How does a binder cover a patch of aromatic and aliphatic side chains when the loops beside it bristle with charge? That is the problem posed by this site on a DDE-type integrase/transposase/recombinase from Bacillota, approached here with a nanobody. All structures and outcomes below are computed by a structural model, so they are plausible but unconfirmed by experiment.

Target: MNEKWVTDVTEFKYNTTVNNIKKLYLSAILDLCDRRSVAYIISDHNNNQLVFDTFDAALKSNPDAHPIFHSDLGFQYTSALFHQKLVDAGMTQSMSRVPHCVDNRPME

Starting nanobody: EVQLVESGGGLVQAGGSLRLSCVASGITLDDGFTAWYRQPPGNERDWVATIFEKKELYADSVKGRFTVSRDNAKNTLYLQMNSLEPEDTATYYCWDVRYYIWGQGTLVTVSS

Structure prediction before any mutation:
Amino acid sequence: MNEKWVTDVTEFKYNTTVNNIKKLYLSAILDLCDRRSVAYIISDHNNNQLVFDTFDAALKSNPDAHPIFHSDLGFQYTSALFHQKLVDAGMTQSMSRVPHCVDNRPME
Amino acid sequence: EVQLVESGGGLVQAGGSLRLSCVASGITLDDGFTAWYRQPPGNERDWVATIFEKKELYADSVKGRFTVSRDNAKNTLYLQMNSLEPEDTATYYCWDVRYYIWGQGTLVTVSS
């Protein structure tokens, strides 16, 4: 438990009118050991604050956790501020294209 | 133990209707994020519909034909599928963010 966390932002695109496409974003942090979401936040905005708030929620519920924190190369995860938050929390940042690991693994 | 159990799939002719159910146990659907996905044969899973904070959200491919709803007393998520087309043929899954779990799925086959 709390050995490796994986995170991603999922986009849900929907129409409200003919000329108005809206998006909803789900930011989640998953513990690979038990495949449970450690924290998640849903927002109309896909910005750094969404990822920061999700991370802060994960820390609040797991204050002693020092996992390897894995993400893709998304804009929010490469920011200097997010890196500093991980360092301050004693975590190791890992980034790569995660080829369907989170989406495919819950079935196994 | 947390489980999601889908049911209601079957064989239907194009233009027909089906109603799918996802019964949850071990979690309460109304305080989370639970969605319908589908996996056509030989393809990846695609998002279909979700209900979040009383808003119904749909992928473009199903909007106007499918209706998602939730019965909190029965802890059940529904997908009413009308005007079915052969491209709707897929295994339909219920998914929840809290345990990142899928049910076993229910197969929908739409024949022409």
């Amino acid at each position: 438990m709390n050995e490796k966390w994986v995170t991603d932002v999922t986009e849900f695109k929907y129409n409200t009118t003919v000329n108005n496409i809206k998006k909803l974003y789900l930011s989640a942090i998953l513990d690979l050991c038990d495949r449970r979401s450690v924290a998640y936040i849903i927002s109309d905005h896909n910005n750094n604050q969404l990822v920061f708030d999700t991370f802060d929620a994960a820390l609040k519920s797991n204050p002693d956790a020092h996992p390897i924190f894995h993400s893709d190369l998304g804009f929010q995860y490469t920011s200097a501020l997010f890196h500093q938050k991980l360092v301050d929390a004693g975590m190791t940042q890992s980034m790569s294209r995660v080829p369907h690991c989170v989406d495919n693994r819950p079935m196994e | 133990e947390v489980q999601l159990v889908e049911s209601g799939g079957g064989l239907v002719q194009a233009g027909g209707s089906l109603r799918l159910s996802c019964v949850a146990s071990g979690i309460t659907l109304d305080d989370g994020f639970t969605a319908w996905y589908r996996q056509p044969p030989g393809n990846e899973r695609d998002w279909v519909a979700t209900i979040f904070e009383k808003k119904e959200l749909y992928a473009d491919s199903v909007k106007g034909r499918f209706t998602v709803s939730r019965d909190n007393a029965k802890n059940t998520l529904y997908l009413q599928m009308n005007s079915l087309e052969p491209e709707d043929t897929a295994t339909y899954y219920c998914w929840d963010v809290r345990y990142y779990i899928w049910g076993q799925g229910t197969l929908v086959t739409v024949s022409s």

Numbering runs sequentially along each chain, not by an antibody scheme. Each mutant is made from, and compared with, the best nanobody so far: the baseline.

What happens with F to V at position 52, V to L at 97 and R to K at 98?

Prediction: A large loss, with no reliable placement of the nanobody. In the baseline, F52 in CDR2 rests on target I42, while V97 and R98 in CDR3 touch target Y40 and hydrogen-bond through their backbones to S37. No single mutation can be blamed.

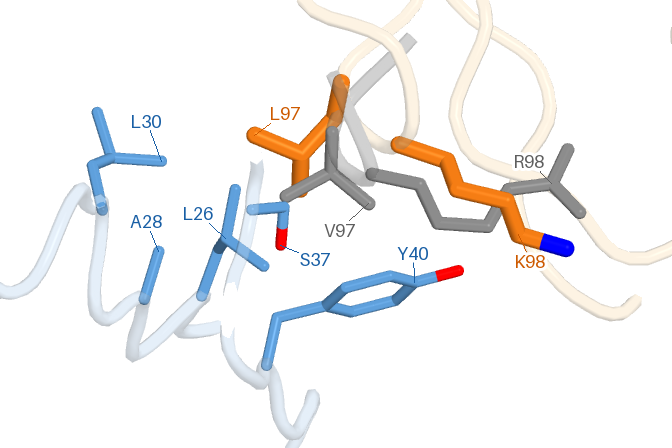
V to L at 97 and R to K at 98 (old gray, new orange), near target L26, S37 and Y40 (blue). Only one of the repeated predictions is pictured each time, with dashes for its possible hydrogen bonds; the description keeps to bonds found in a majority of the models.

What about T to M at position 34, K to R at 55 and R to N at 98?

Prediction: Essentially no change, so the baseline stays. R55 gains a hydrogen bond to target Y14 and a salt bridge to D44, perhaps offset by position 98 losing target Y40. Neither residue at 34 makes steady contact.

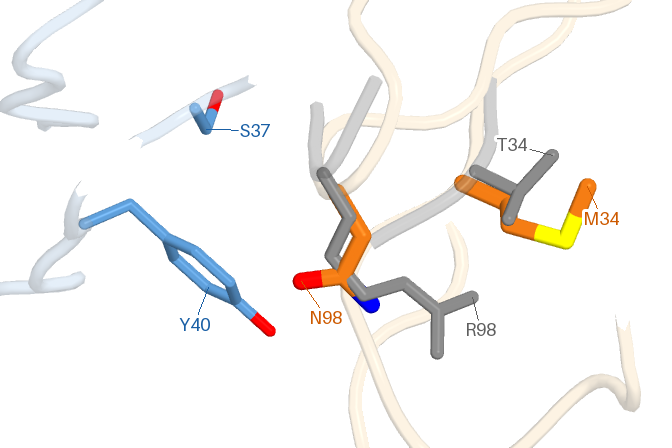
R to N at 98 and T to M at 34, with target S37 and Y40.

How do D to G at position 30, E to K at 56 and R to T at 98 fare?

Prediction: They are expected to hurt. T98 keeps the backbone bond to target S37 but loses Y40, and the nanobody shifts. Positions 30 and 56 make no steady contact, leaving the cause unclear.

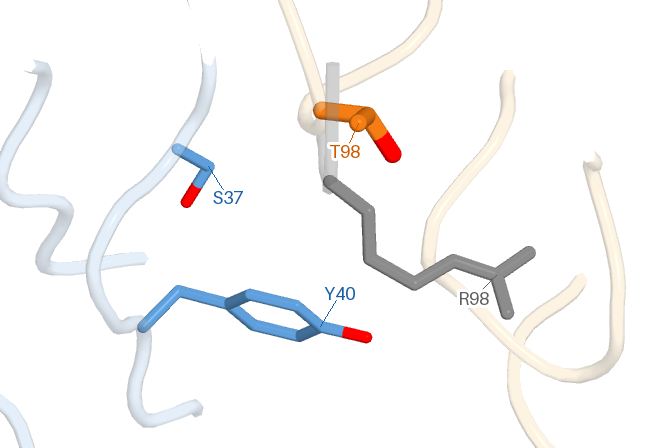
R to T at 98, beside target S37 and Y40.

What follows from L to I at position 57, R to S at 98 and Y to W at 99?

Prediction: The modelled interface improves, and this mutant becomes the baseline. I57 still sits against target Y14 and L24, and S98 loses Y40 but keeps the S37 backbone bond. W99 touches target D34 as well as R36, so its broader ring may contribute.

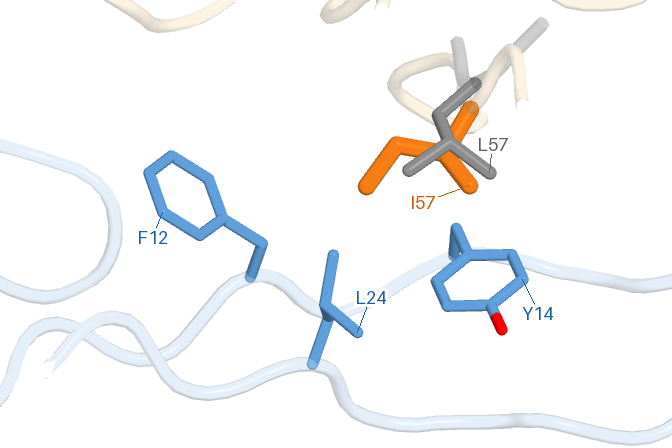
L to I at 57, beside target F12, Y14 and L24.

What about K to R at position 55, E to I at 56 and Y to R at 100?

Prediction: A loss. Y100 had covered target A28, L30, P106 and M107, a nonpolar patch probably ill suited to a charge. The nanobody docks differently, pairing R100 with target D8, and position 55 loses its hydrogen bond to target Y14.

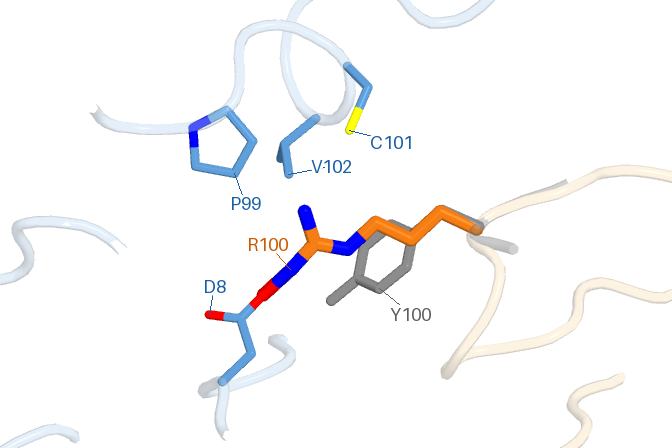
Y to R at 100 near target D8, with the old binder overlaid on the new pose.

And T to S at position 50, K to E at 54 and Y to R at 100?

Prediction: The modelled interface deteriorates sharply. R100 retains only L30 of that target patch, and S50 and E54 make no steady contact. Elsewhere, binder F33 loses target L26, and framework Y37 loses target N104 and P106.

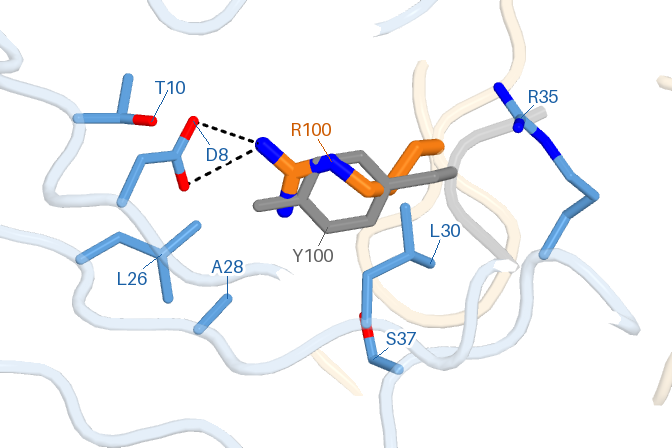
Y to R at 100, near target A28 and L30.

How does the nanobody take T to M at position 50, W to R at 99 and Y to V at 100?

Prediction: A large loss. M50 settles against target F12 and the V100 backbone bonds to target R35. However, R99 gives up target D34, and valine, apparently too small to replace the ring, loses target A28, P106 and M107.

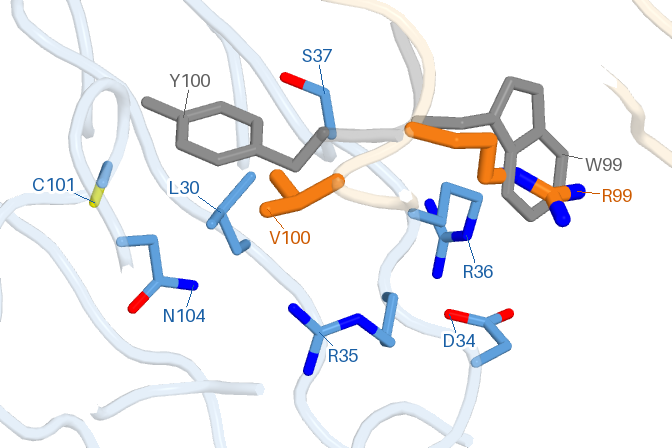
Y to V at 100 and W to R at 99, near target L30, R35 and R36.

What comes of K to R at position 55, E to I at 56 and V to A at 97?

Prediction: A gain, and all three enter the baseline. R55 keeps the bond to target Y14 and adds a salt bridge to D44, while I56 makes no steady contact. A97 preserves valine's contacts with target L26, Y40 and S37. Its smaller size may let the loops settle closer, since binder F33 and Y100 gain backbone bonds to target Y40 and R35, respectively. The salt bridge appeared earlier without a net gain, so it may not suffice alone.

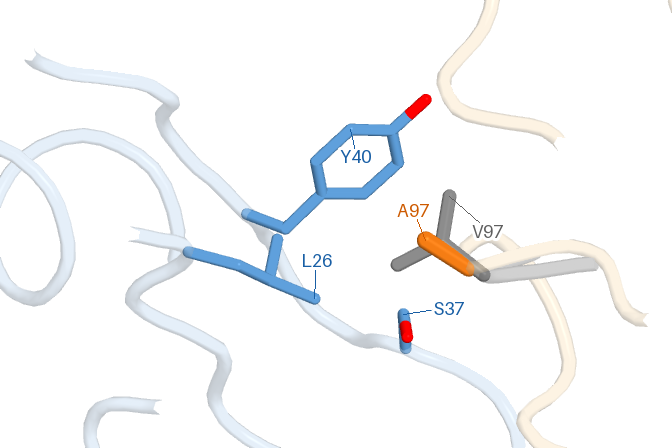
V to A at 97, beside target L26, S37 and Y40.

What about F to Y at position 33, I to W at 57 and Y to M at 58?

Prediction: These are expected to hurt badly, and no dependable pose emerges. F33 in CDR1 had nestled among target F12, L26, Y40 and I42, where a hydroxyl may be hard to accommodate. W57 could also crowd target Y14 and L24.

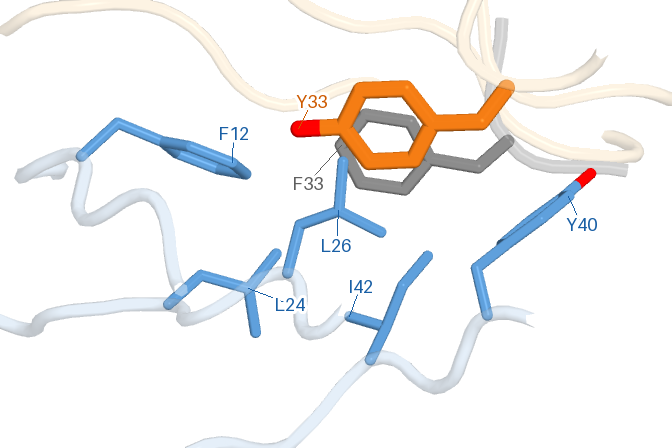
F to Y at 33, among target F12, L26, Y40 and I42.

How do F to Y at position 52, I to F at 57 and Y to L at 58 compare?

Prediction: A large loss. Y52 still meets target I42, and F57 target Y14 and L24. But binder F33 loses target L26, and binder R55 and K63 lose hydrogen bonds to target Y14 and N15, suggesting that added bulk disturbs the fit.

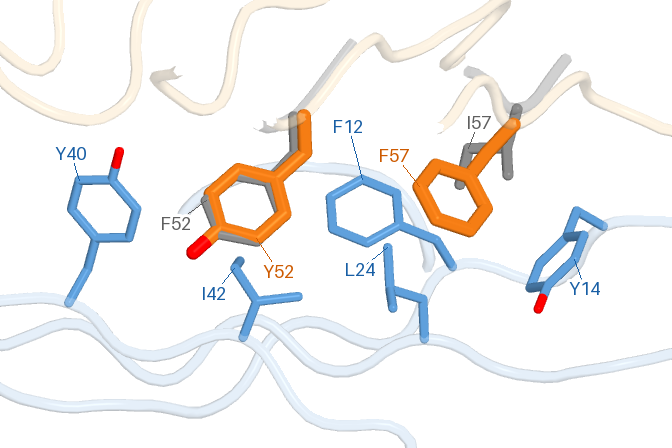
I to F at 57 and F to Y at 52, near target Y14, L24 and I42.

What happens with G to D at position 32, F to I at 52 and Y to P at 100?

Prediction: The modelled interface deteriorates severely, leaving the pose uncertain. Two contacting rings disappear, and proline may also distort the backbone that had bonded to target R35.

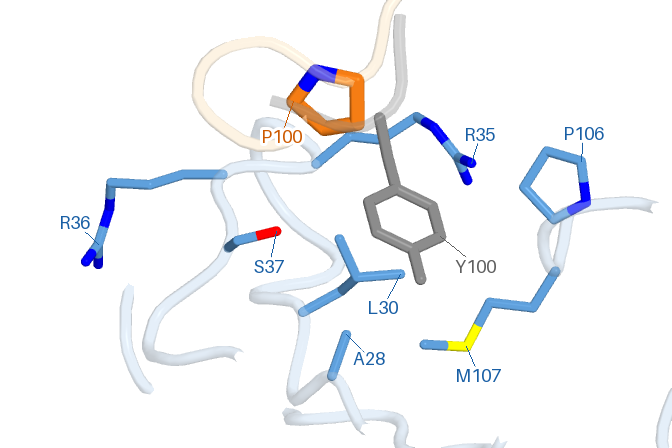
Y to P at 100, overlaid on the earlier pose near target L30, R35 and P106.

And G to L at position 32, F to Y at 33 and Y to F at 58?

Prediction: A steep loss. The nanobody sits differently, with L32 against target L30, R35 and R36. Y33 leaves target F12, Y40 and I42 and hydrogen-bonds to T10. These new contacts apparently cannot replace the old fit.

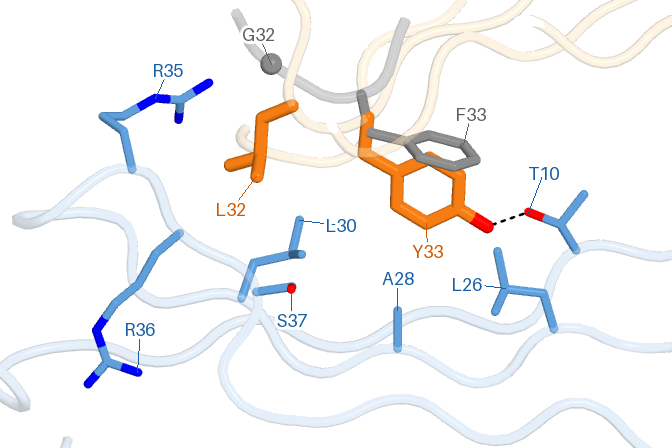
F to Y at 33 and G to L at 32, overlaid in the new pose near target T10 and L30.

What follows from F to Y at position 33, W to Y at 99 and I to T at 101?

Prediction: A large loss, without a trustworthy pose. Tyrosine at 33 is again a suspect, though this mutant also shrinks the ring that had spanned target D34 and R36.

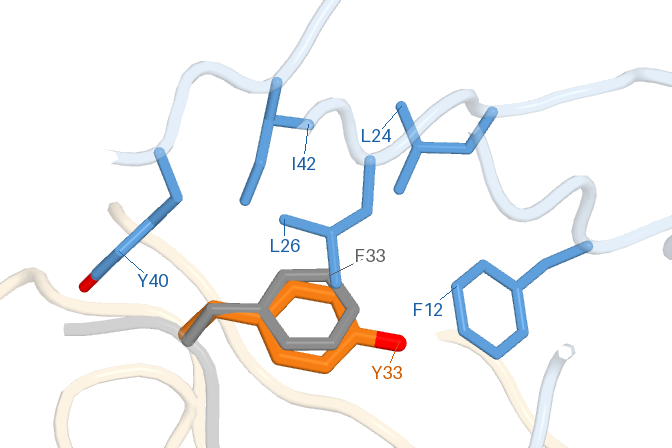
F to Y at 33, near target F12, L26 and I42.

What about F to P at position 33, F to G at 52 and Y to I at 58?

Prediction: They are expected to hurt greatly. In an altered pose, P33 reaches only target L26 and Y40, and G52 merely grazes Y40. Removing both rings that covered target I42 is a likely cause.

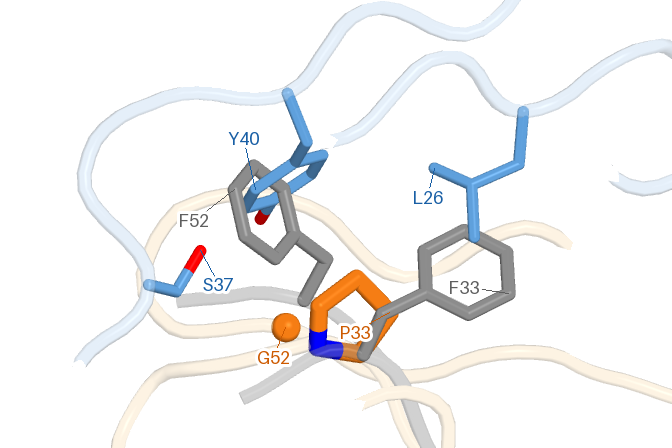
F to P at 33 and F to G at 52, overlaid in the new pose near target L26 and Y40.

How do R to E at position 55, A to V at 97 and Y to F at 100 fare?

Prediction: The modelled interface deteriorates markedly. E55 loses target Y14 and D44, plausibly repelled by the aspartate. F100 keeps target A28 and L30 and adds S37, but loses L26, P106, M107 and the R35 bond. V97 holds its contacts, yet binder F33 loses target Y40, consistent with alanine allowing a closer fit.

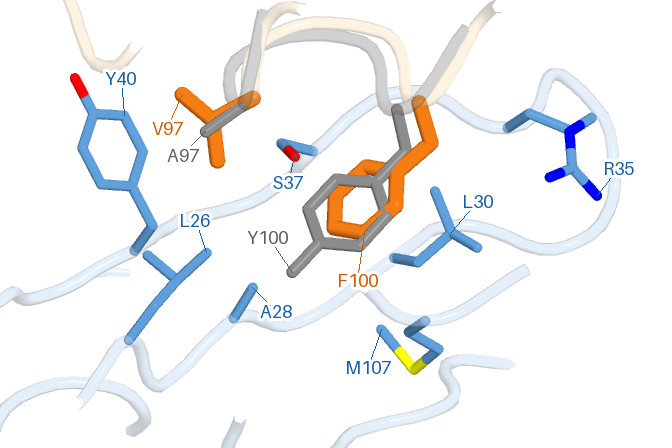
Y to F at 100 and A to V at 97, near target L26, L30 and Y40.

What comes of G to A at position 32, R to N at 55 and Y to A at 100?

Prediction: A large loss, with no convincing placement. Neutral asparagine cannot form the salt bridge to target D44, and a methyl group probably covers little of the patch beneath binder Y100.

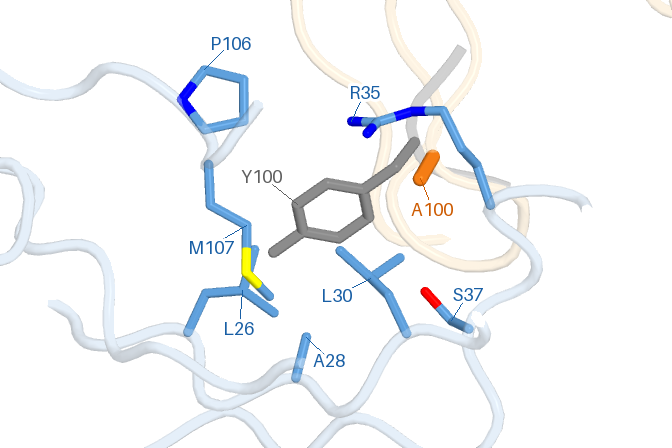
Y to A at 100, overlaid on the earlier pose near target L30, P106 and M107.

What happens with F to V at position 33, S to F at 98 and W to D at 99?

Prediction: A heavy loss, and the pose is unresolved. V33 may underfill the space between target F12 and I42, while D99 would put a negative charge near target D34. The effect of F98 cannot be separated from these.

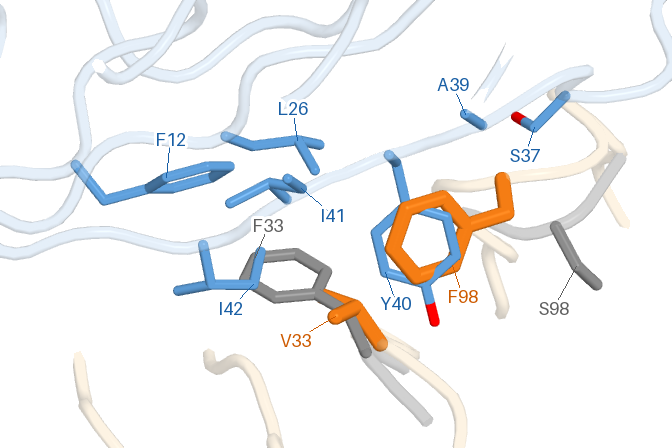
F to V at 33 and S to F at 98, overlaid on the earlier pose near target F12, S37 and Y40.

The best design carries R55, I56, I57, A97, S98 and W99. It is a large predicted gain over the start, with an interface modelled at moderate confidence.

Final nanobody: EVQLVESGGGLVQAGGSLRLSCVASGITLDDGFTAWYRQPPGNERDWVATIFEKRIIYADSVKGRFTVSRDNAKNTLYLQMNSLEPEDTATYYCWDASWYIWGQGTLVTVSS

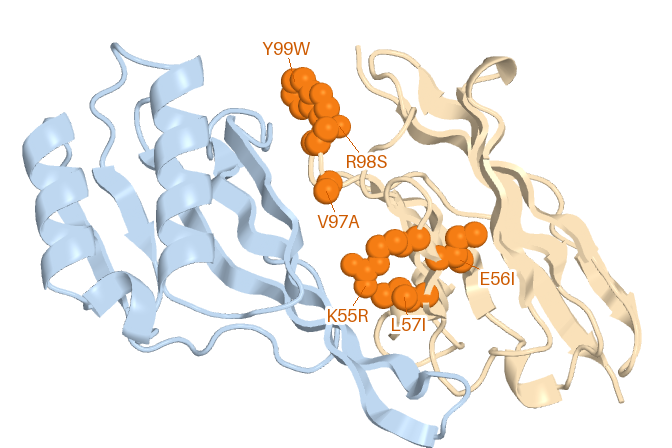
The final complex, with the target pale blue, the binder pale orange and mutated side chains as orange spheres.

For this target, the predictions favor an aromatic core: binder F33 and F52 around target I42, and binder Y100 across the patch formed by target L26, A28, L30, P106 and M107. Compact A97 and S98 supply backbone bonds to target S37, I57 fits against target Y14 and L24, W99 spans target D34 and R36, and R55 complements target D44. The framework joins in, with W47 on target F12 and acidic E44 and D46 beside target R105.

Because the mutations come in groups, individual verdicts remain inferences. Still, every mutant replacing F33, F52 or Y100 is a predicted loss, even when the ring changes by only a hydroxyl. The predictions favor keeping those rings and avoiding bulky aromatics at 57 or negative charge at 55 and 99.